The site on the ferric uptake regulation protein posed a problem of mixed chemistry: a largely helical surface where two tyrosines and a few small nonpolar residues sat among acidic and basic side chains. A binder had to cover the nonpolar parts while accommodating charges of both signs. Nothing here was measured, and all structures and binding effects came from computation.

Target sequence: MATAARLCQERGVQLTPIRQQILALIWSDHKAVKAYDLLDRIKPLQSSAKPATVYRALDFLIEQGLIHRIESLNAFIGCTCPAHQHELLLLICKQCNEVEERSAPDVMRSLTAEIKHANFIAQNKAIEIHGVCNKCVQQNEKP

Starting binder, an 82-residue minibinder: NSKKKYKFSKKTKSMIDDLLNEYLEELEDLGFSSSEVDDAMNLYFERVEEYSERVANGEEKFDEKKLKKELKKVFKKYIKKR

Predicted structure:
């Protein structure tokens, strides 16, 4: 929260109360959060919030690199490294739905080179990998 | 009583979010204004809440296919009134 407030101040944008509240809800969970769940969870905090207000806040938070949208799940997760907001590897566990965010600079450099050779301009280079996390693999193997 | 909400399954919640996203993409492609998109989105979730209340109050039994059809009608209204 303090880091997000500093980044917004440095960029000259407003981290309004509704934006702060939504960000806090997303960061309170280590799992991807659905928009519908956010609408339900924001009501106690701001009873007058309309769905469009929440979605516009989500767009703002994505634009600022404070959260990521996981396209395959249509869900949101907090960004642990805002400096790398557009170049992320997301490891999504199919069993527990936890998401691990990884910086992969060597992979992203190679990907960028391939995209440039294709004369394509990438807007977002988040890679989503579905699998089974180490925690769930170990639980499946317990005696 | 009138404030009770039916708790949707994770599958149903995902359907609600996914359908809305398809809807929003289509409205943007058709050139609707931000205000029109906001109004459509608010109406969409108003219909979700009304359905949830009807099921919770015992006025209707939960049927995901019926809910999906009702939500698609919100789409069709906005597209036709374009």
């Amino acid at each position: 929260m303090a880091t997000a407030a500093r980044l917004c101040q440095e960029r000259g944008v407003q981290l309004t109360p509704i934006r702060q509240q939504i960000l806090a809800l997303i960061w309170s969970d280590h799992k991807a959060v659905k928009a519908y769940d956010l609408l339900d969870r924001i009501k106690p905090l701001q009873s007058s919030a309309k769905p469009a207000t929440v979605y516009r806040a989500l767009d703002f938070l994505i634009e600022q690199g404070l959260i990521h949208r996981i396209e395959s799940l249509n869900a949101f997760i907090g960004c642990t490294c805002p400096a790398h907001q557009h170049e992320l590897l997301l490891l999504i566990c199919k069993q527990c739905n936890e998401v691990e965010e990884r910086s992969a600079p060597d992979v992203m450099r190679s990907l960028t080179a391939e995209i440039k050779h294709a004369n394509f301009i990438a807007q977002n280079k988040a890679i989503e990998i579905h699998g089974v996390c180490n925690k769930c693999v170990q639980q499946n193997e317990k005696p | 009583n009138s404030k009770k909400k039916y708790k949707f399954s994770k599958k149903t919640k995902s359907m609600i979010d996914d359908l809305l996203n398809e809807y929003l993409e289509e409205l943007e492609d058709l050139g609707f204004s931000s205000s029109e998109v906001d109004d459509a989105m608010n109406l969409y979730f108003e219909r979700v809440e009304e359905y949830s209340e009807r099921v919770a109050n015992g006025e209707e039994k939960f049927d995901e296919k019926k809910l999906k059809k009702e939500l698609k009608k919100v789409f069709k209204k906005y597209i036709k009134k374009r």

Each variant was compared with the reference, meaning the best design up to that point.

## Variant 1: D17W

Binder D17, in helix 1, lay against target A35 and Y36, hydrogen-bonded to their backbone, and made a backbone hydrogen bond with target N74. D17W was predicted to be deleterious. No reliable complex emerged, but the indole was plausibly too bulky for a spot suited to a small polar group.

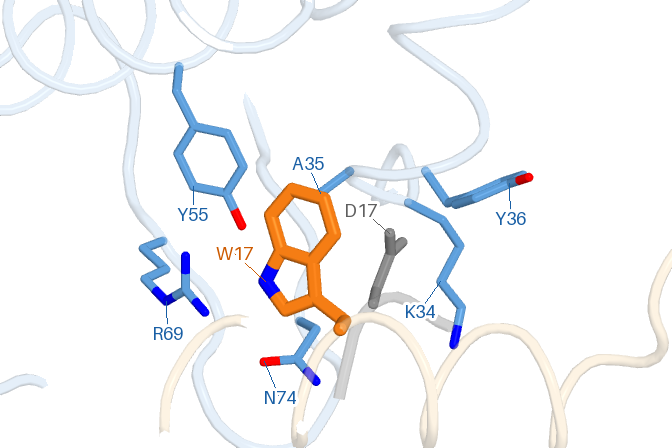
D17W near target A35, Y36 and N74, with the old side chain gray, the new one orange and target residues blue. Dashes in these pictures mark polar contacts in a single prediction; the text follows the consensus of the predictions, so the two can differ.

## Variant 2: F8M/D17N/F45Y

Along with D17, this changed loop residue F8, which touched target Y36, and F45 in helix 2, which covered target Y36, L39, P51 and Y55. The variant was predicted to bind more weakly. Its placement was too uncertain to interpret, and no single mutation could be blamed.

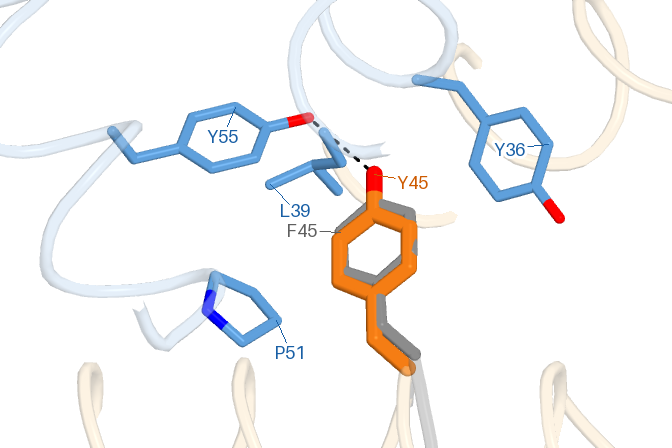
F45Y beside target Y36, L39, P51 and Y55.

## Variant 3: S14W

S14 in helix 1 hydrogen-bonded to target K34. Tryptophan there was predicted to be neutral. The ring rested against K34, as did binder D17, which lost its bond to target N74. New packing may have offset the lost hydrogen bonds.

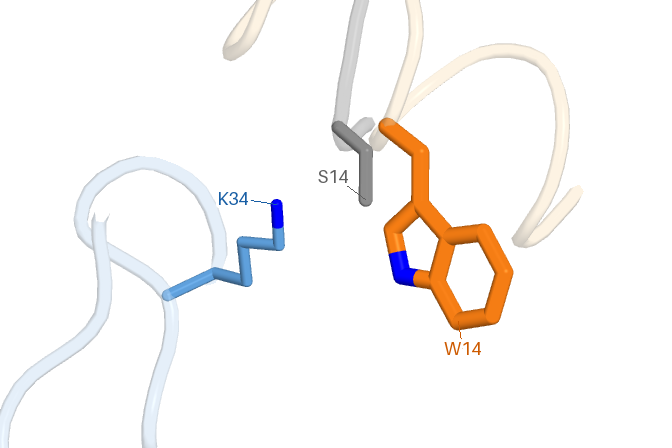
S14W next to target K34.

## Variant 4: K13R

K13 in helix 1 leaned on target Y36 and formed a salt bridge with target D37. K13R was predicted to bind far more tightly and became the reference. Arginine kept both contacts and added a bridge to target D40, probably because its broad guanidinium group could span both carboxylates. That apparently outweighed losing the hydrogen bonds from S14 to target K34 and from D17 to target A35.

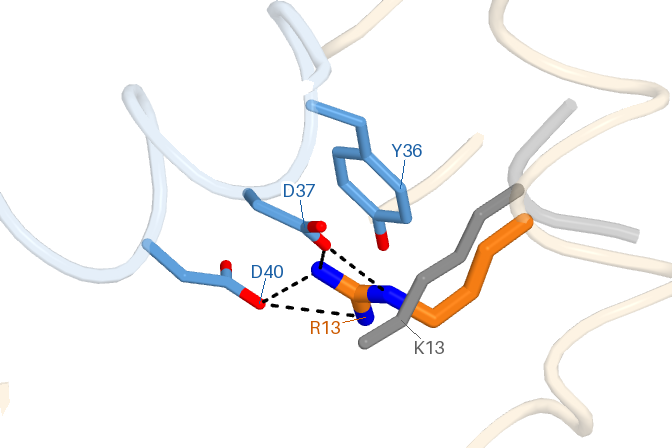
K13R with target Y36, D37 and D40.

## Variant 5: S14D

By now S14 only grazed target K34. The prediction for S14D was weaker binding. Aspartate did pair with K34, and binder E49 with target K43, but F8 left target Y36, D17 and D18 lost their bonds to target N74, and binder K5 approached the similarly charged K43. The new ion pairs seemingly did not repay those costs.

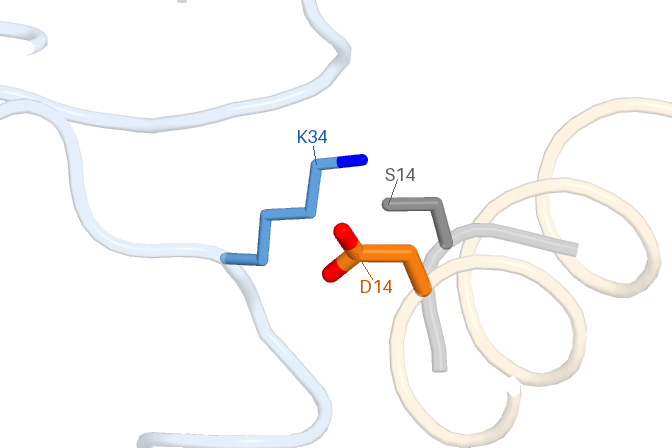
S14D and target K34.

## Variant 6: L24K

L24 in helix 1 made marginal contact with target Y55. L24K was predicted to be beneficial and was carried forward. The lysine only brushed target D59, while an unfavorable approach of binder E49 to target D40 disappeared. Better charge complementarity was a possible reason, though such faint contacts explained little.

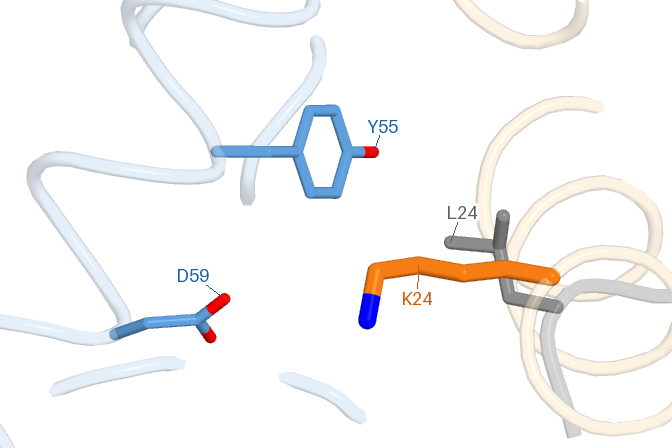
L24K near target Y55 and D59.

## Variant 7: L20F

L20 in helix 1 sat against target Y55. With phenylalanine, the binder was predicted to bind more weakly. The ring still met Y55, and the only other change was K5 nearing target K43, so the contacts gave no clear explanation.

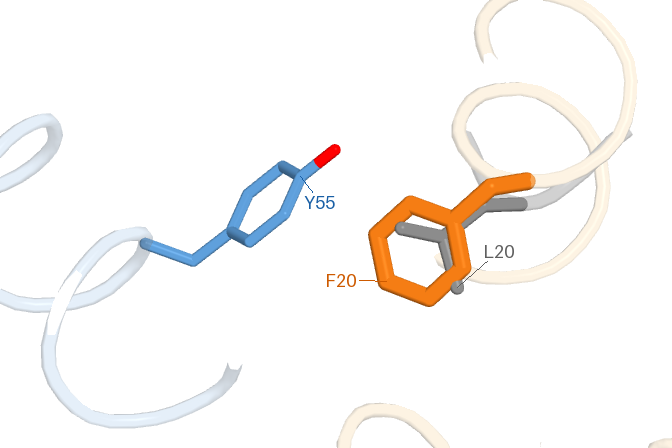
L20F against target Y55.

## Variant 8: R13K

This reversion replaced the arginine that touched target Y36 and bridged target D37 and D40. It was predicted to be deleterious. Lysine kept Y36 and D37 but dropped D40, and although S14 regained its bond to target K34, the result supported the value of the extra bridge.

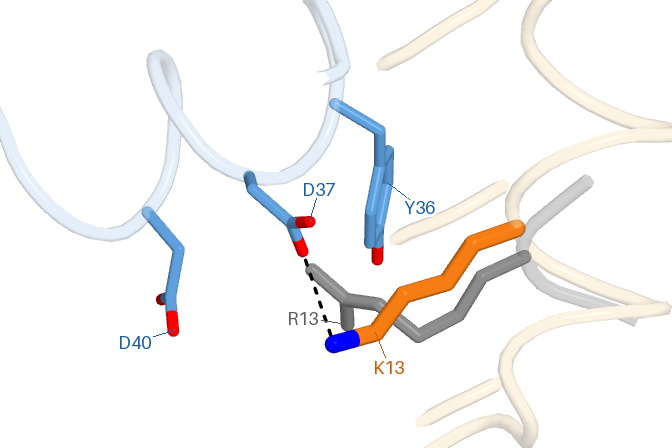
R13K with target Y36, D37 and D40.

## Variant 9: R13Q/K24E/S34R

R13 held target Y36, D37 and D40, K24 skimmed target D59, and binder S34 in helix 2 lightly touched target R56. Much weaker binding was predicted. Q13 kept only the Y36 contact, and binder R34 put positive charge beside R56, although E24 paired with that arginine. Losing the position 13 bridges likely contributed, but the mutations were not separated.

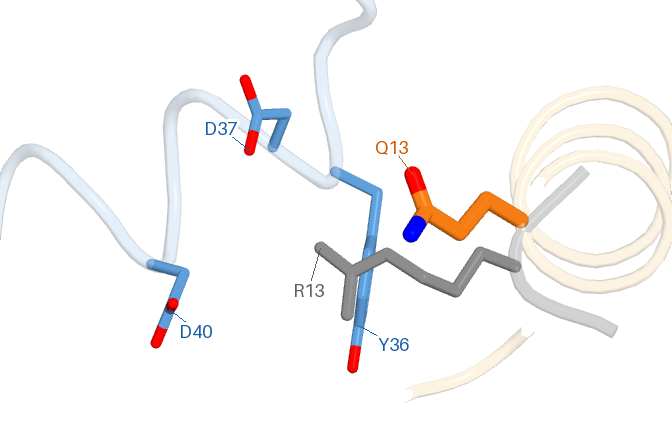
R13Q beside target Y36, D37 and D40.

## Variant 10: I16Y

I16 in helix 1 was nestled against target Y36. I16Y was predicted to be strongly deleterious. The new tyrosine found no lasting partner, and both F8 and F45 lost Y36, even as K24 gained a bridge to target D59. The larger ring probably disrupted the nonpolar cluster around Y36.

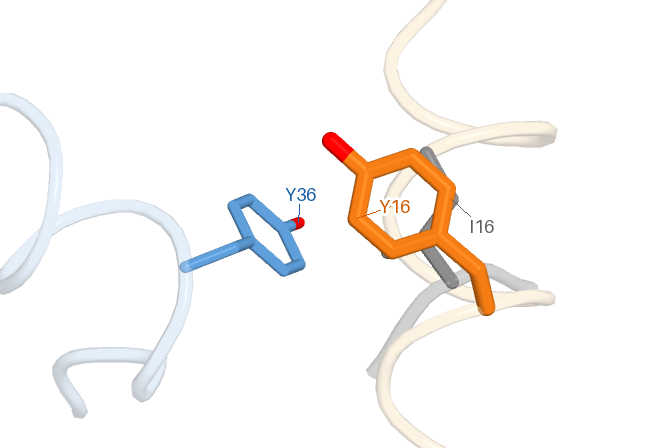
I16Y near target Y36.

## Variant 11: F8W/S14R/D18E

F8 touched target Y36, S14 was at the edge of target K34, and D18 in helix 1 hydrogen-bonded to target N74. Together the mutations were predicted to weaken binding greatly. W8 contacted and hydrogen-bonded to Y36, but R14 merely grazed target S72 and E18 disengaged. R13 also lost target D40, I16 lost Y36, and D17 lost its bond to the Y36 backbone. These losses probably outweighed the gain, whichever mutation caused them.

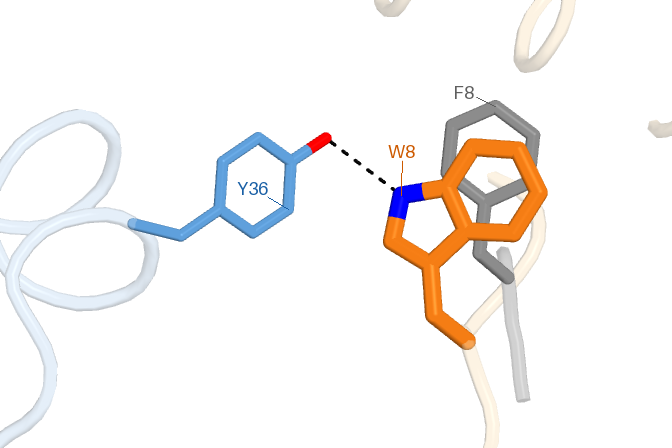
F8W beside target Y36.

## Variant 12: K24L/N42G/F45H

K24 lay just within reach of target D59, and F45 covered target Y36, L39, P51 and Y55. N42 in helix 2 touched target K50 and hydrogen-bonded to the backbone of target A52. This variant was predicted to bind far more weakly, and it yielded no trustworthy binding geometry. Glycine can destabilize a helix and histidine is more polar than phenylalanine, but neither was tested alone.

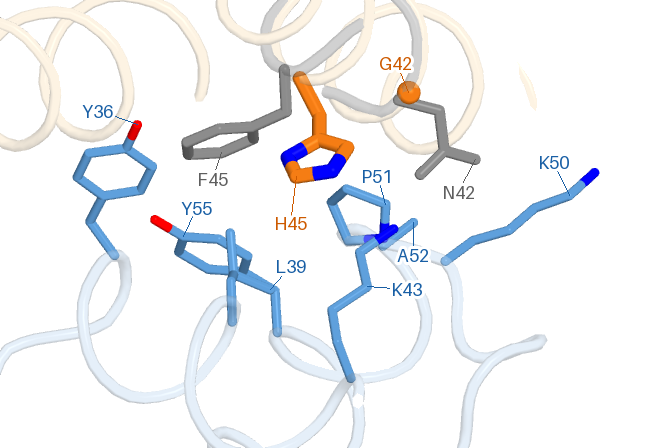
F45H and N42G, overlaid on the earlier design's pose, near target Y36, L39, K50, P51, A52 and Y55.

## Variant 13: S2N/N21T/M41I

Loop residue S2 had no persistent target contact. N21 in helix 1 hydrogen-bonded to target R69 and touched target N74, while M41 in helix 2 lay over target A52 and Y55. Tighter binding was predicted, making this the reference.

N2 stayed free, T21 traded the R69 bond for one to N74, and I41 added target P51. K24 formed a salt bridge with target D59, although binder E28 also neared D59 and K5 neared target K43. Fuller packing and the bridge may have helped, but the credit belonged to the set.

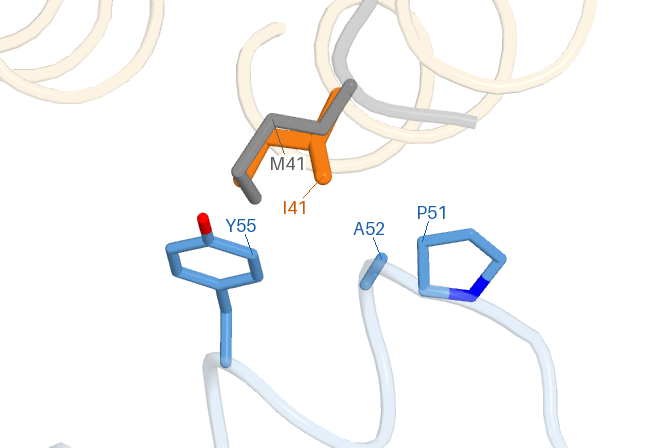
M41I over target P51, A52 and Y55.

## Variant 14: D17N

D17 touched target Y36, bonded to its backbone and kept a backbone hydrogen bond with target N74. Tested alone, D17N was predicted to leave binding about the same, so aspartate stayed. Asparagine bonded to the backbone of target A35, Y36 and N74 and touched target K34, while F8 lost Y36 and N42 lost its packing with target A52. Size and hydrogen bonding seemed to matter more here than charge.

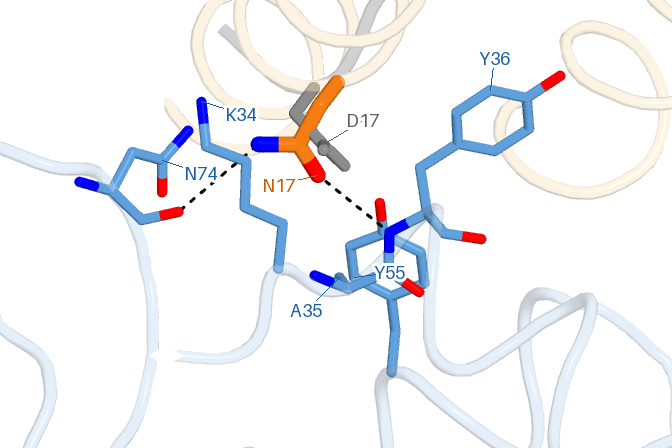
D17N among target K34, A35, Y36 and N74.

## Variant 15: S14K/T21K/F45V

S14 scarcely reached target K34, T21 touched and hydrogen-bonded to target N74, and F45 spanned target Y36, L39, P51 and Y55. The combination was predicted to be highly deleterious. K14 lay against K34 and K21 paired with target E71, but V45 reached neither tyrosine. Binder V48 and E49 picked up Y36, while K24 lost Y55 and E25 lost its bridge to target R69. Shrinking residue 45 was a plausible but unisolated cause.

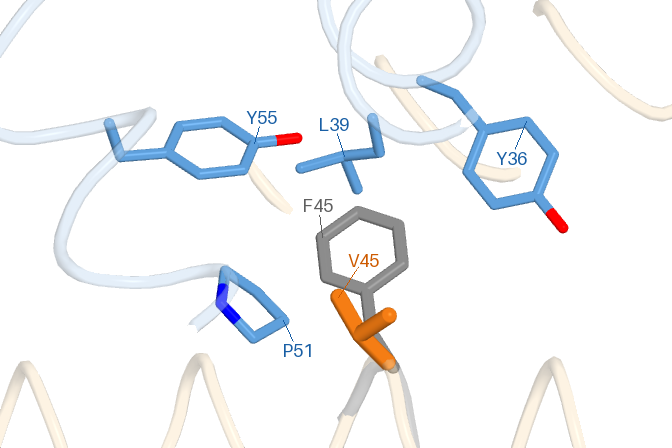
F45V near target Y36, L39, P51 and Y55.

## Variant 16: K24P

K24 now ran along target Y55 and bridged target D59. K24P was predicted to bind more weakly. Proline held neither contact, T21 lost its packing with target N74, and E25 lost target R69. Beyond removing the charge, proline probably distorted helix 1.

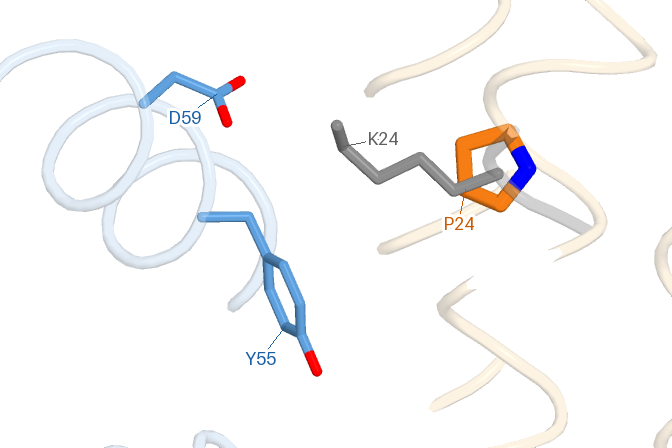
K24P near target Y55 and D59.

## The final design

The best design was variant 13, carrying S2N/K13R/N21T/L24K/M41I. It was predicted to bind far more tightly than the start, with a confidently modelled interface.

Final sequence: NNKKKYKFSKKTRSMIDDLLTEYKEELEDLGFSSSEVDDAINLYFERVEEYSERVANGEEKFDEKKLKKELKKVFKKYIKKR

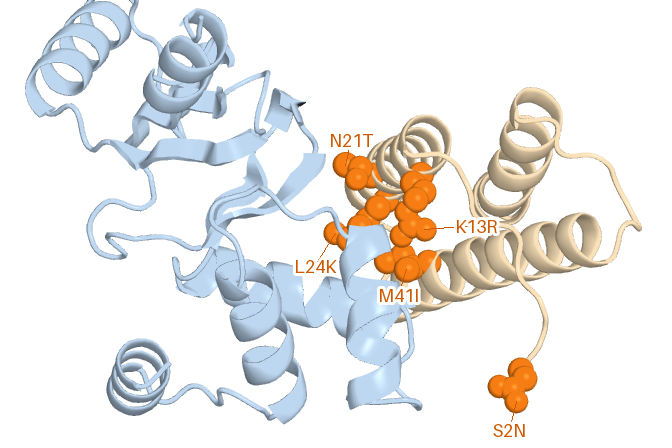
The final complex, with the target pale blue, the binder pale orange and side chains that differ from the start as orange spheres.

## What this target wants

The predictions favored nonpolar cover for the target's tyrosines: binder F8, I16 and F45 around Y36, and L20, I41 and F45 against Y55. Aromatic replacements at 16 and 20 were unfavorable, as was every variant that changed F45, though always alongside other mutations.

Among the charges, the clearest preference was arginine at binder position 13, reaching target D37 and D40. Lysine at 24, facing target D59, was also favored. Position 17 suited a small hydrogen-bonding residue, aspartate or asparagine. D18 and T21 held target N74, N42 held the target A52 backbone, and E25 and D38 paired with target R69 and R56, although none of these was tested alone.

The predictions argued against tryptophan at 17, proline at 24, and adding a salt bridge at the expense of neighboring contacts, as S14D did.